# Side-chain choices for a minibinder against a phage gp6-like head-tail connector protein

The binder covers a mostly helical face of the phage gp6-like head-tail connector protein, along with neighbouring loops. This surface mixes hydrophobic and charged side chains, and the 77-residue minibinder lays two helices across it.

Target: MTPELLKYCKILLRQAKTEAFDEEIKSLIDACLLDLRISGVEKLDDELIKRAVGIYVKAHFGSENPDRDGLIECYTALKIHLALSEKYGDELPHEKISGN

Starting binder: SRALTQEKMRKLRQMMRHVRGQQRVGRRALRRVRALGDKAPDLAKKLELQLERDSREENLLTQILGELQAEDAALAQ

Here is the predicted structure of the unmutated complex.
Amino acid sequence: MTPELLKYCKILLRQAKTEAFDEEIKSLIDACLLDLRISGVEKLDDELIKRAVGIYVKAHFGSENPDRDGLIECYTALKIHLALSEKYGDELPHEKISGN
Amino acid sequence: SRALTQEKMRKLRQMMRHVRGQQRVGRRALRRVRALGDKAPDLAKKLELQLERDSREENLLTQILGELQAEDAALAQ
Repeated sequence: MTPELLKYCKILLRQAKTEAFDEEIKSLIDACLLDLRISGVEKLDDELIKRAVGIYVKAHFGSENPDRDGLIECYTALKIHLALSEKYGDELPHEKISGN
Repeated sequence: SRALTQEKMRKLRQMMRHVRGQQRVGRRALRRVRALGDKAPDLAKKLELQLERDSREENLLTQILGELQAEDAALAQ
């Protein structure tokens, strides 16, 4: 989990002006990153990973979310796509230099 | 390529094994919670929802594996 991911997720959840939910949001980010790791996402595309984490956190943040099922389906499809393309997926300029 | 397709199939089978493991744990937990009767209805509902989500993930993985198997068969010619 990085400060950049936390900032991104806070903006997405409209919590950028408060720290009241930071620990809940961090916990969700960490859970998502672990789920991606378990699923075999080995090579990280910063934009795609950030998007996947955002969808996951939006789906799980709060107690009631009428969009939860749709967001979870979207996350699951993206996770599978990332897992299948990691070994042979798109390269970012930074990733090309740093390797995997 | 066929090697790429086969590697994707291997990864997909690994993901399916993980989901099936989660389902086994969830089903066992749900059976234990239901044995308590009405003492933990919210926990039973949460476990049911998680198992439903796991089933949807397994269905998608199965669909994609079938597509890769067809691609692999075509590339074998």

The structures and binding effects described here come from a structure prediction model, so treat them as plausible estimates rather than measurements. Each round mutates the binder and compares the result with the baseline, the best design so far.

## Round 1: H18→Q and I64→F

Binder H18, in helix 1, rests on target I38, while I64, in helix 2, touches target I80. Predicted binding is essentially unchanged, and the baseline stays.

Both replacements keep those partners, although binder R56 loses its salt bridge to target E73 and binder L60 leaves target I80. The two mutated positions seem fairly tolerant.

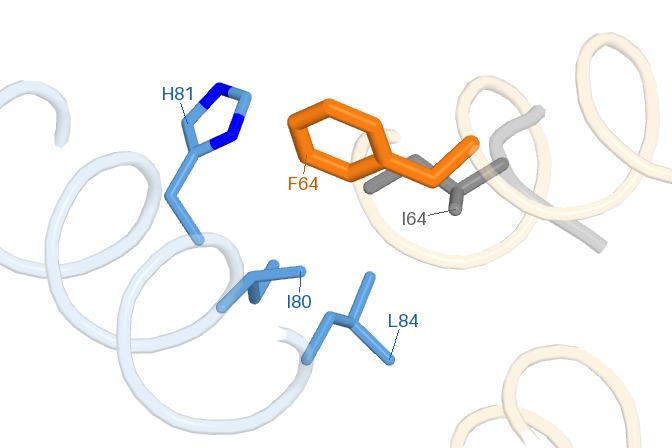
I64→F beside target I80, H81 and L84, with the old side chain gray, the new one orange and target residues blue. Throughout, dashed lines are the polar contacts of just the one model drawn; the discussion ignores those that don't recur across predictions.

## Round 2: E7→A

E7, in the binder's first helix, has no stable contact with the target. The alanine variant ranks better and becomes the baseline.

A7 only grazes target L92, but binder K11 now meets target A83 and hydrogen-bonds to the backbone of target D90. Removing a negative charge may help this helix settle against an acidic stretch of the target.

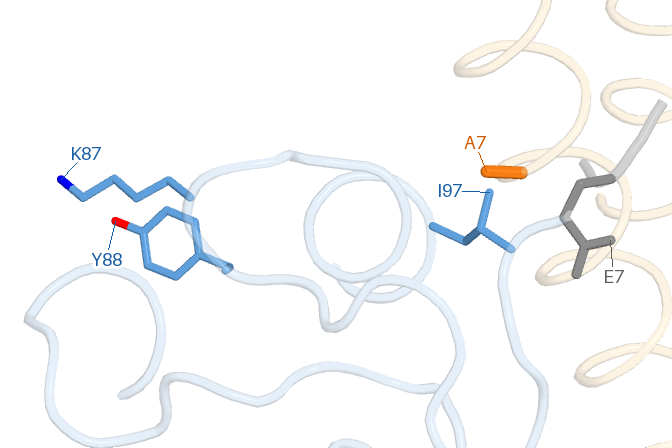
E7→A with target K87, Y88 and I97.

## Round 3: L61→Y

Binder L61 sits in helix 2 against target I80. With tyrosine there, predicted affinity decreases, so leucine stays.

Y61 still reaches I80, and binder M15 gains target K79, but binder L12 and L60 lose target L84 and A77, respectively. The bulky ring probably disturbs the surrounding fit.

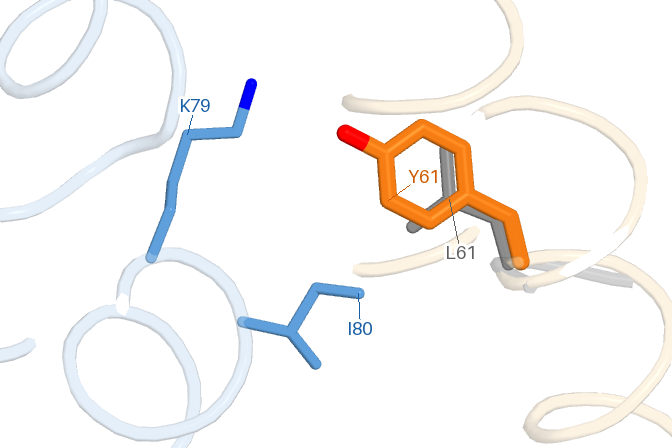
L61→Y with target K79 and I80.

## Round 4: R10→Y and L60→V

Binder R10 has no regular partner, whereas L60 lies against target A77 and I80. The pair ranks far worse and is dropped.

Y10 picks up target P93 and binder A7 settles on target L92, but V60 retains only I80. Valine is shorter than leucine and less suited to helices, making it a plausible cause, though neither mutation is tested alone.

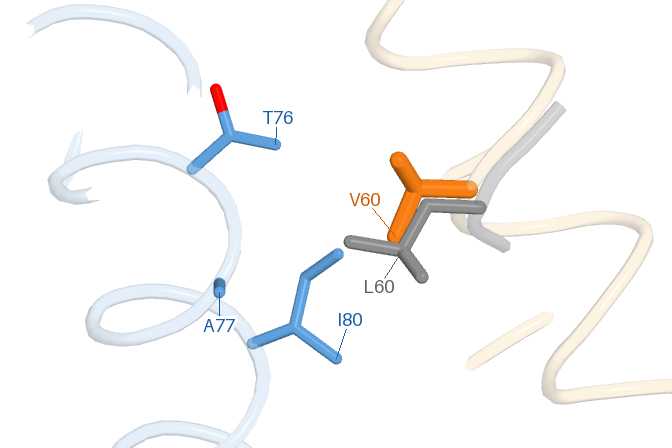
L60→V with target T76, A77 and I80.

## Round 5: R53→D

R53, in the binder's second helix, leans on target I72. Reversing its charge greatly improves predicted binding, and D53 is carried forward.

The aspartate keeps I72 and forms a salt bridge with target R68, which binder L49 now touches too. Binder L60 gains target T76, while binder R56 loses target E73 and ends up near R68. Offering R68 an opposite charge likely outweighs those costs.

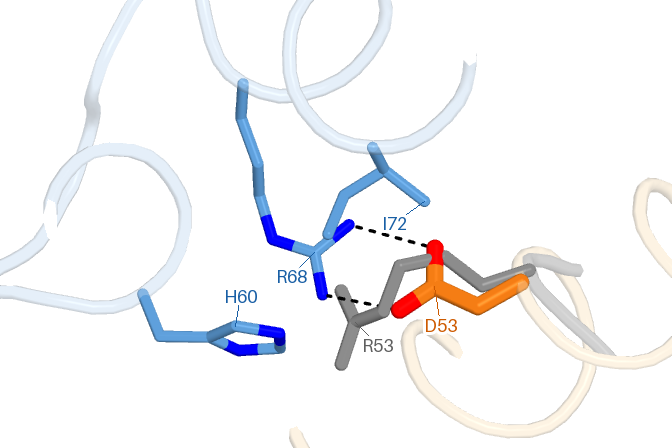
R53→D with target H60, R68 and I72.

## Round 6: R10→N

Binder R10 makes no lasting contact across the interface. Asparagine ranks about the same and is not adopted.

N10 finds no partner either, suggesting that this position contributes little here.

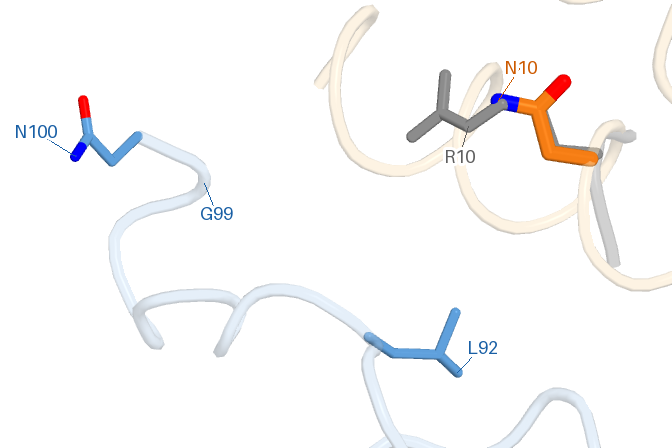
R10→N with target L92, G99 and N100.

## Round 7: K11→Y and H18→M

Binder K11 lies along target A83 and L84 and forms a salt bridge with target D90; H18 touches target I38. Predicted binding is sharply reduced, and both mutations are discarded.

The binder can no longer be placed reliably, so there are no new contacts to interpret. Tyrosine cannot supply lysine's charge, which may matter, but M18 could also contribute.

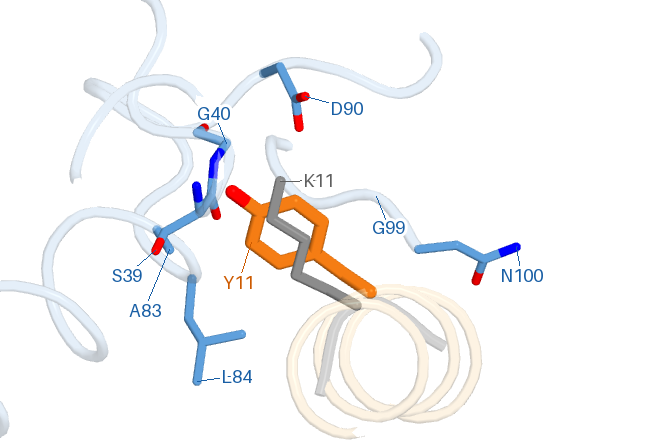
K11→Y laid onto the earlier design's pose, near target A83, L84 and D90.

## Round 8: K11→T

This time binder K11, the partner of target A83, L84 and D90, changes alone. The variant ranks worse, so lysine remains.

The binder shifts: T11 keeps L84 and hydrogen-bonds to target Y88, which binder L4 and A7 also meet. These contacts apparently cannot replace a long, positive side chain reaching D90.

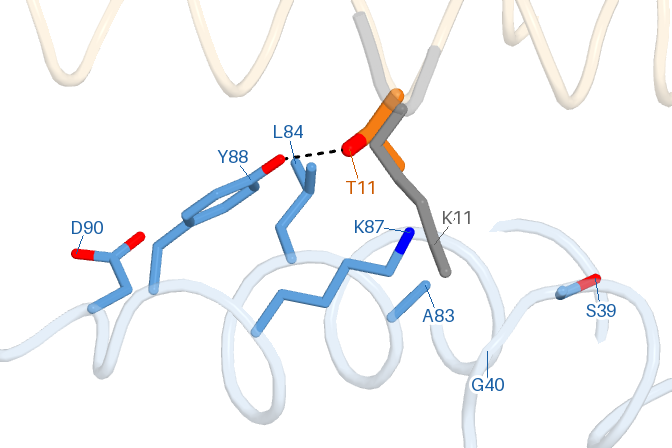
K11→T with target A83, L84, Y88 and D90.

## Round 9: L61→M

Methionine replaces the binder leucine at 61, which contacts target I80. Predicted affinity holds roughly level, leaving the baseline in place.

M61 preserves that contact amid mixed changes elsewhere, including a new hydrogen bond from binder K11 to the backbone of target G40. A flexible hydrophobic chain seems easier to accommodate here than tyrosine.

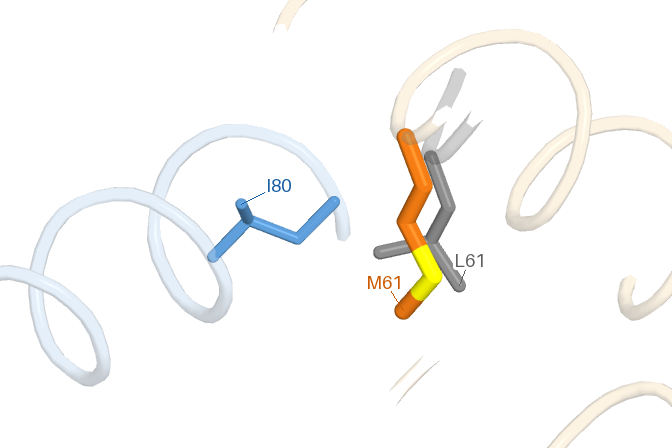
L61→M with target I80.

## Round 10: L12→F and R56→L

Binder L12 touches target L84, and R56 forms a salt bridge with target D69 while lying near target R68. Together the mutations cause a large decrease in predicted affinity, and neither is kept.

F12 spans target I80 and L84, L56 moves onto target I72 and E73, and binder M15 loses target A83. The missing salt bridge, crowding by the ring, or both could be responsible.

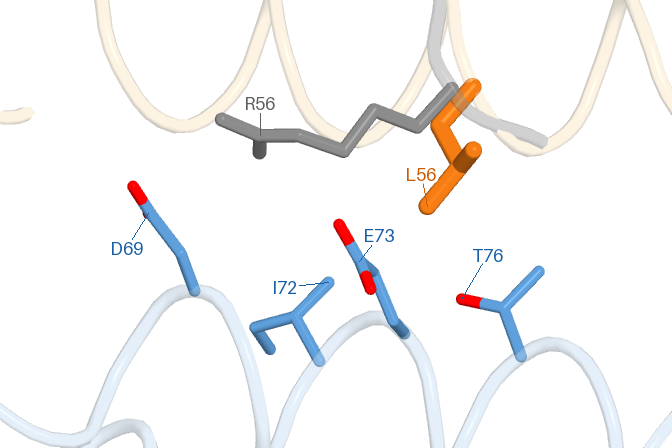
R56→L with target D69, I72, E73 and T76.

## Round 11: A7→V and L12→T

In the binder's first helix, A7 brushes target L92 and L12 rests on target L84. Predicted binding is improved, and both mutations enter the baseline.

V7 has no consistent partner and T12 only skims L84. However, binder M15 gains L84 and binder L4 gains target E86, while binder K11 leaves target A83. A smaller residue at 12 may let the helix reseat, but the two effects cannot be separated.

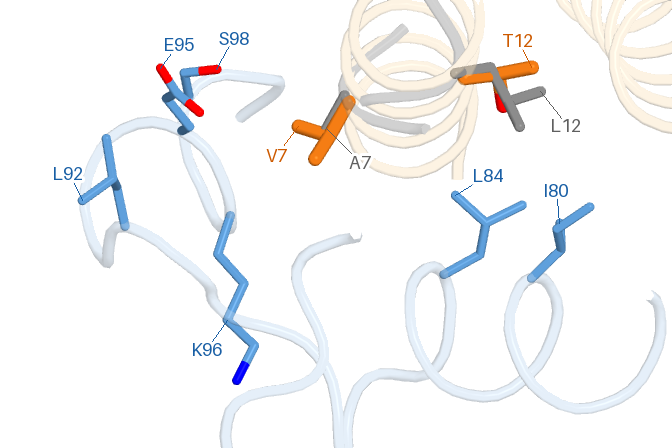
A7→V and L12→T with target I80, L84, L92 and E95.

## Round 12: E57→K

Binder E57, in helix 2, lies against target T76 and pairs with the charge of target K79. The lysine variant ranks far worse and is set aside.

No dependable binding arrangement emerges. Most likely, the mutation turns attraction to K79 into repulsion.

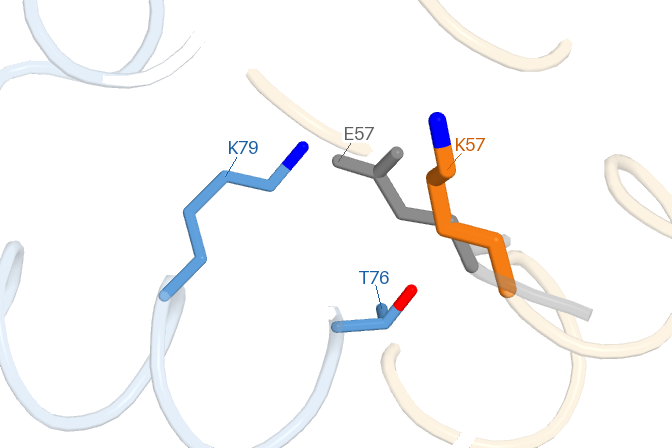
E57→K with target T76 and K79.

## Round 13: R10→K

Binder R10, still without a steady partner, is exchanged for another positive residue. Predicted binding is about unchanged, so arginine stays.

K10 forms a salt bridge with target E95. That residue sits in a loop, where mobility and exposure to water may make an ion pair worth little.

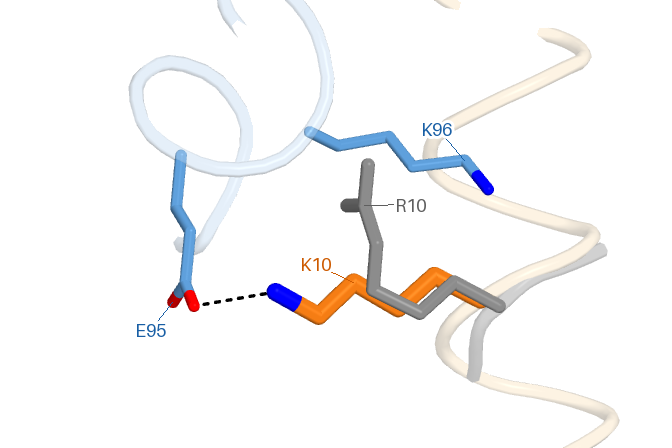
R10→K with target E95 and K96.

## Round 14: K8→T and K11→A

Both binder lysines touch target L84, and K11 also engages the side chain and backbone of target D90. Predicted affinity decreases steeply, and the baseline stands.

The binder's placement becomes uncertain. Shortening both residues presumably sacrifices packing as well as charge, though K8's share is unknown.

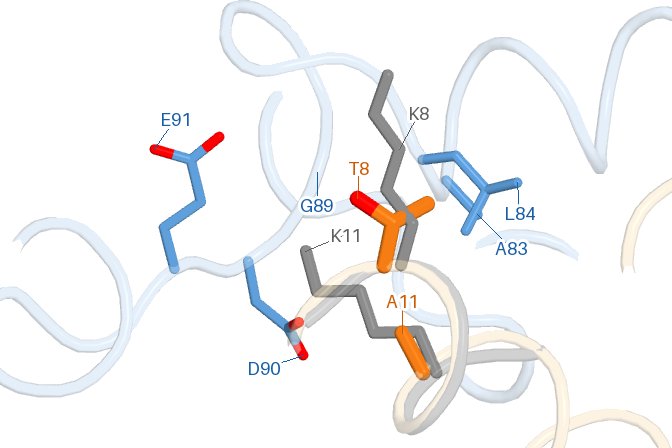
K11→A and K8→T laid onto the earlier design's pose, near target A83, L84 and D90.

## Round 15: K11→Y and L61→F

Aromatic rings replace binder K11, which contacts target L84 and D90, and L61, which contacts target I80. This combination ranks far worse and is not retained.

Again there is no trustworthy pose. Every variant lacking K11 has fared worse, which points to that loss, although round 3 suggests a ring at 61 could hurt too.

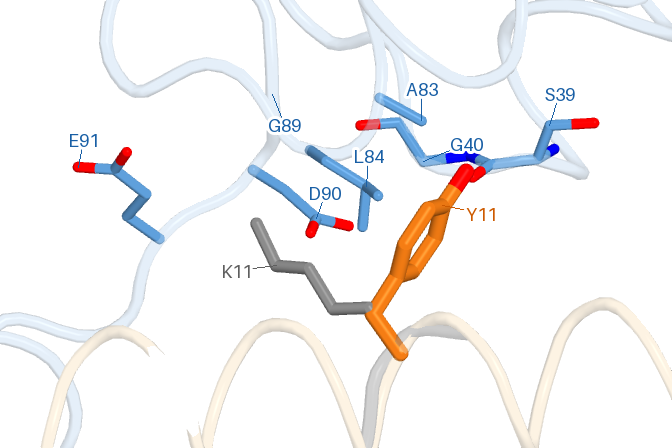
K11→Y laid onto the earlier design's pose, near target G40, L84 and D90.

## Round 16: I64→R

Binder I64 offers a hydrophobic side chain to target I80. Arginine leaves predicted affinity much as it was, and isoleucine is kept.

R64 lies against target L84 instead, binder V7 gains target E91, and binder M15 loses I80. Arginine's carbon chain can probably supply enough packing at this position.

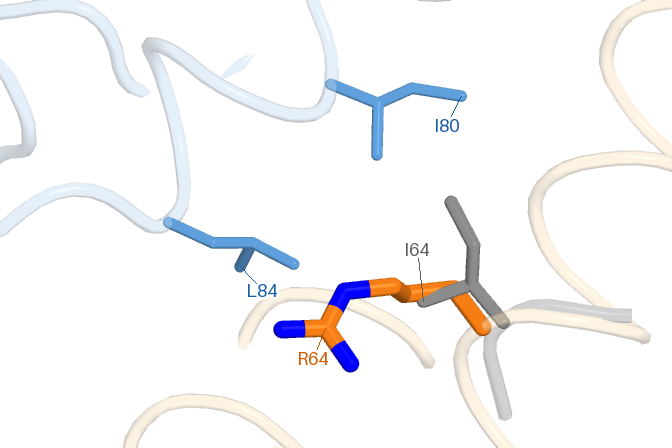
I64→R with target I80 and L84.

## Round 17: D53→W and L61→K

Binder D53 pairs with target R68 and touches target I72, while L61 sits on target I80. Predicted binding is greatly reduced, so both stay as they were.

W53 contacts target H60, R68 and I72 and hydrogen-bonds to target D69, but the salt bridge is gone. K61 keeps I80 while bringing positive charge near target K79. Either electrostatic change could outweigh the added packing.

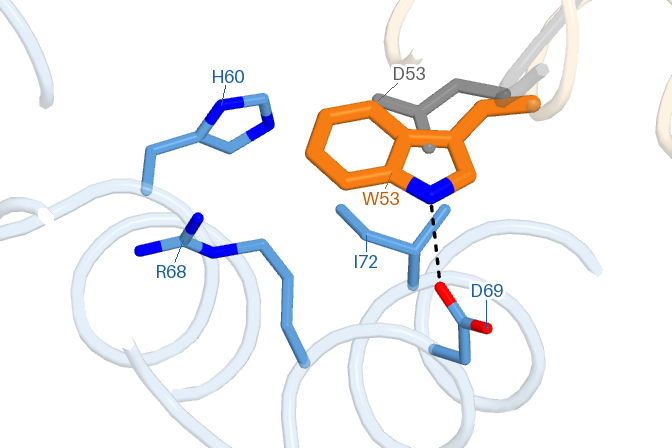
D53→W with target H60, R68, D69 and I72.

## Round 18: Q14→R and E52→N

Neither binder Q14, in helix 1, nor E52, in helix 2, contacts the target consistently. Predicted affinity increases, and both mutations are kept.

R14 forms a salt bridge with target D90, binder R10 now meets target L92, and N52 remains unpartnered. The new bridge is an appealing explanation, but removing E52's charge may help as well.

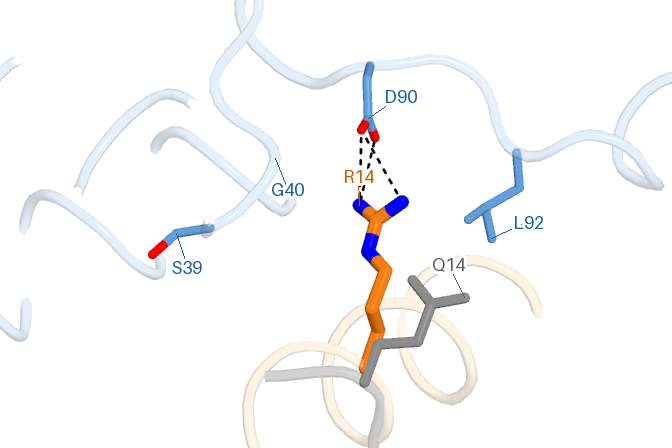
Q14→R with target S39, G40, D90 and L92.

## What this target wants from a binder

The best design is the one from round 18, which ranks far better than the start and has a confidently predicted interface. It carries E7→V, L12→T, Q14→R, E52→N and R53→D.

Final binder: SRALTQVKMRKTRRMMRHVRGQQRVGRRALRRVRALGDKAPDLAKKLELQLNDDSREENLLTQILGELQAEDAALAQ

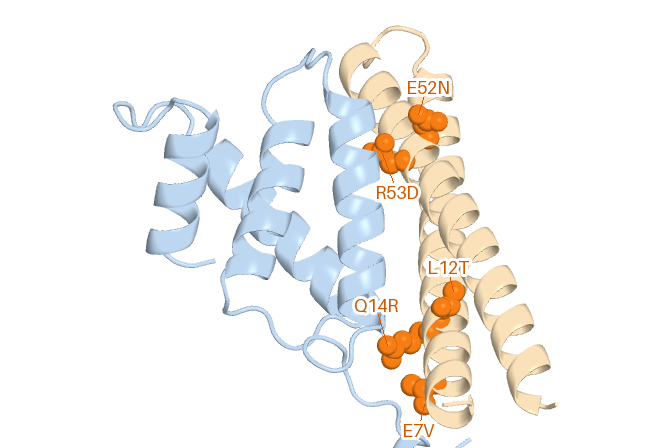
The final complex, with the target pale blue, the binder pale orange and side chains that differ from the start as orange spheres.

The predictions favor a hydrophobic centre, with binder M15, L60, L61 and I64 gathered around target I80. Leucine at 60 also reaches target A77, and position 61 accepts leucine or methionine. Position 64 is more forgiving.

Around that centre, they favor matching charges. Helix 2 wants acidic residues at 53 and 57, facing target R68 and K79, and retains R56 beside target D69. Helix 1 wants lysine at 11 to cross target L84 and reach D90; the best design adds arginine at 14 beside that aspartate. A small, uncharged residue suits binder position 7, while asparagine or lysine at 10 makes little difference.

On this computed evidence, avoid positive charge facing target K79 or at binder position 53, replacement of binder K11, and tyrosine at 61. Shortening binder L60 or enlarging L12 is also suspect, although each was tried only alongside another mutation. Extra contacts alone are a poor guide, since several variants gain them and still rank worse.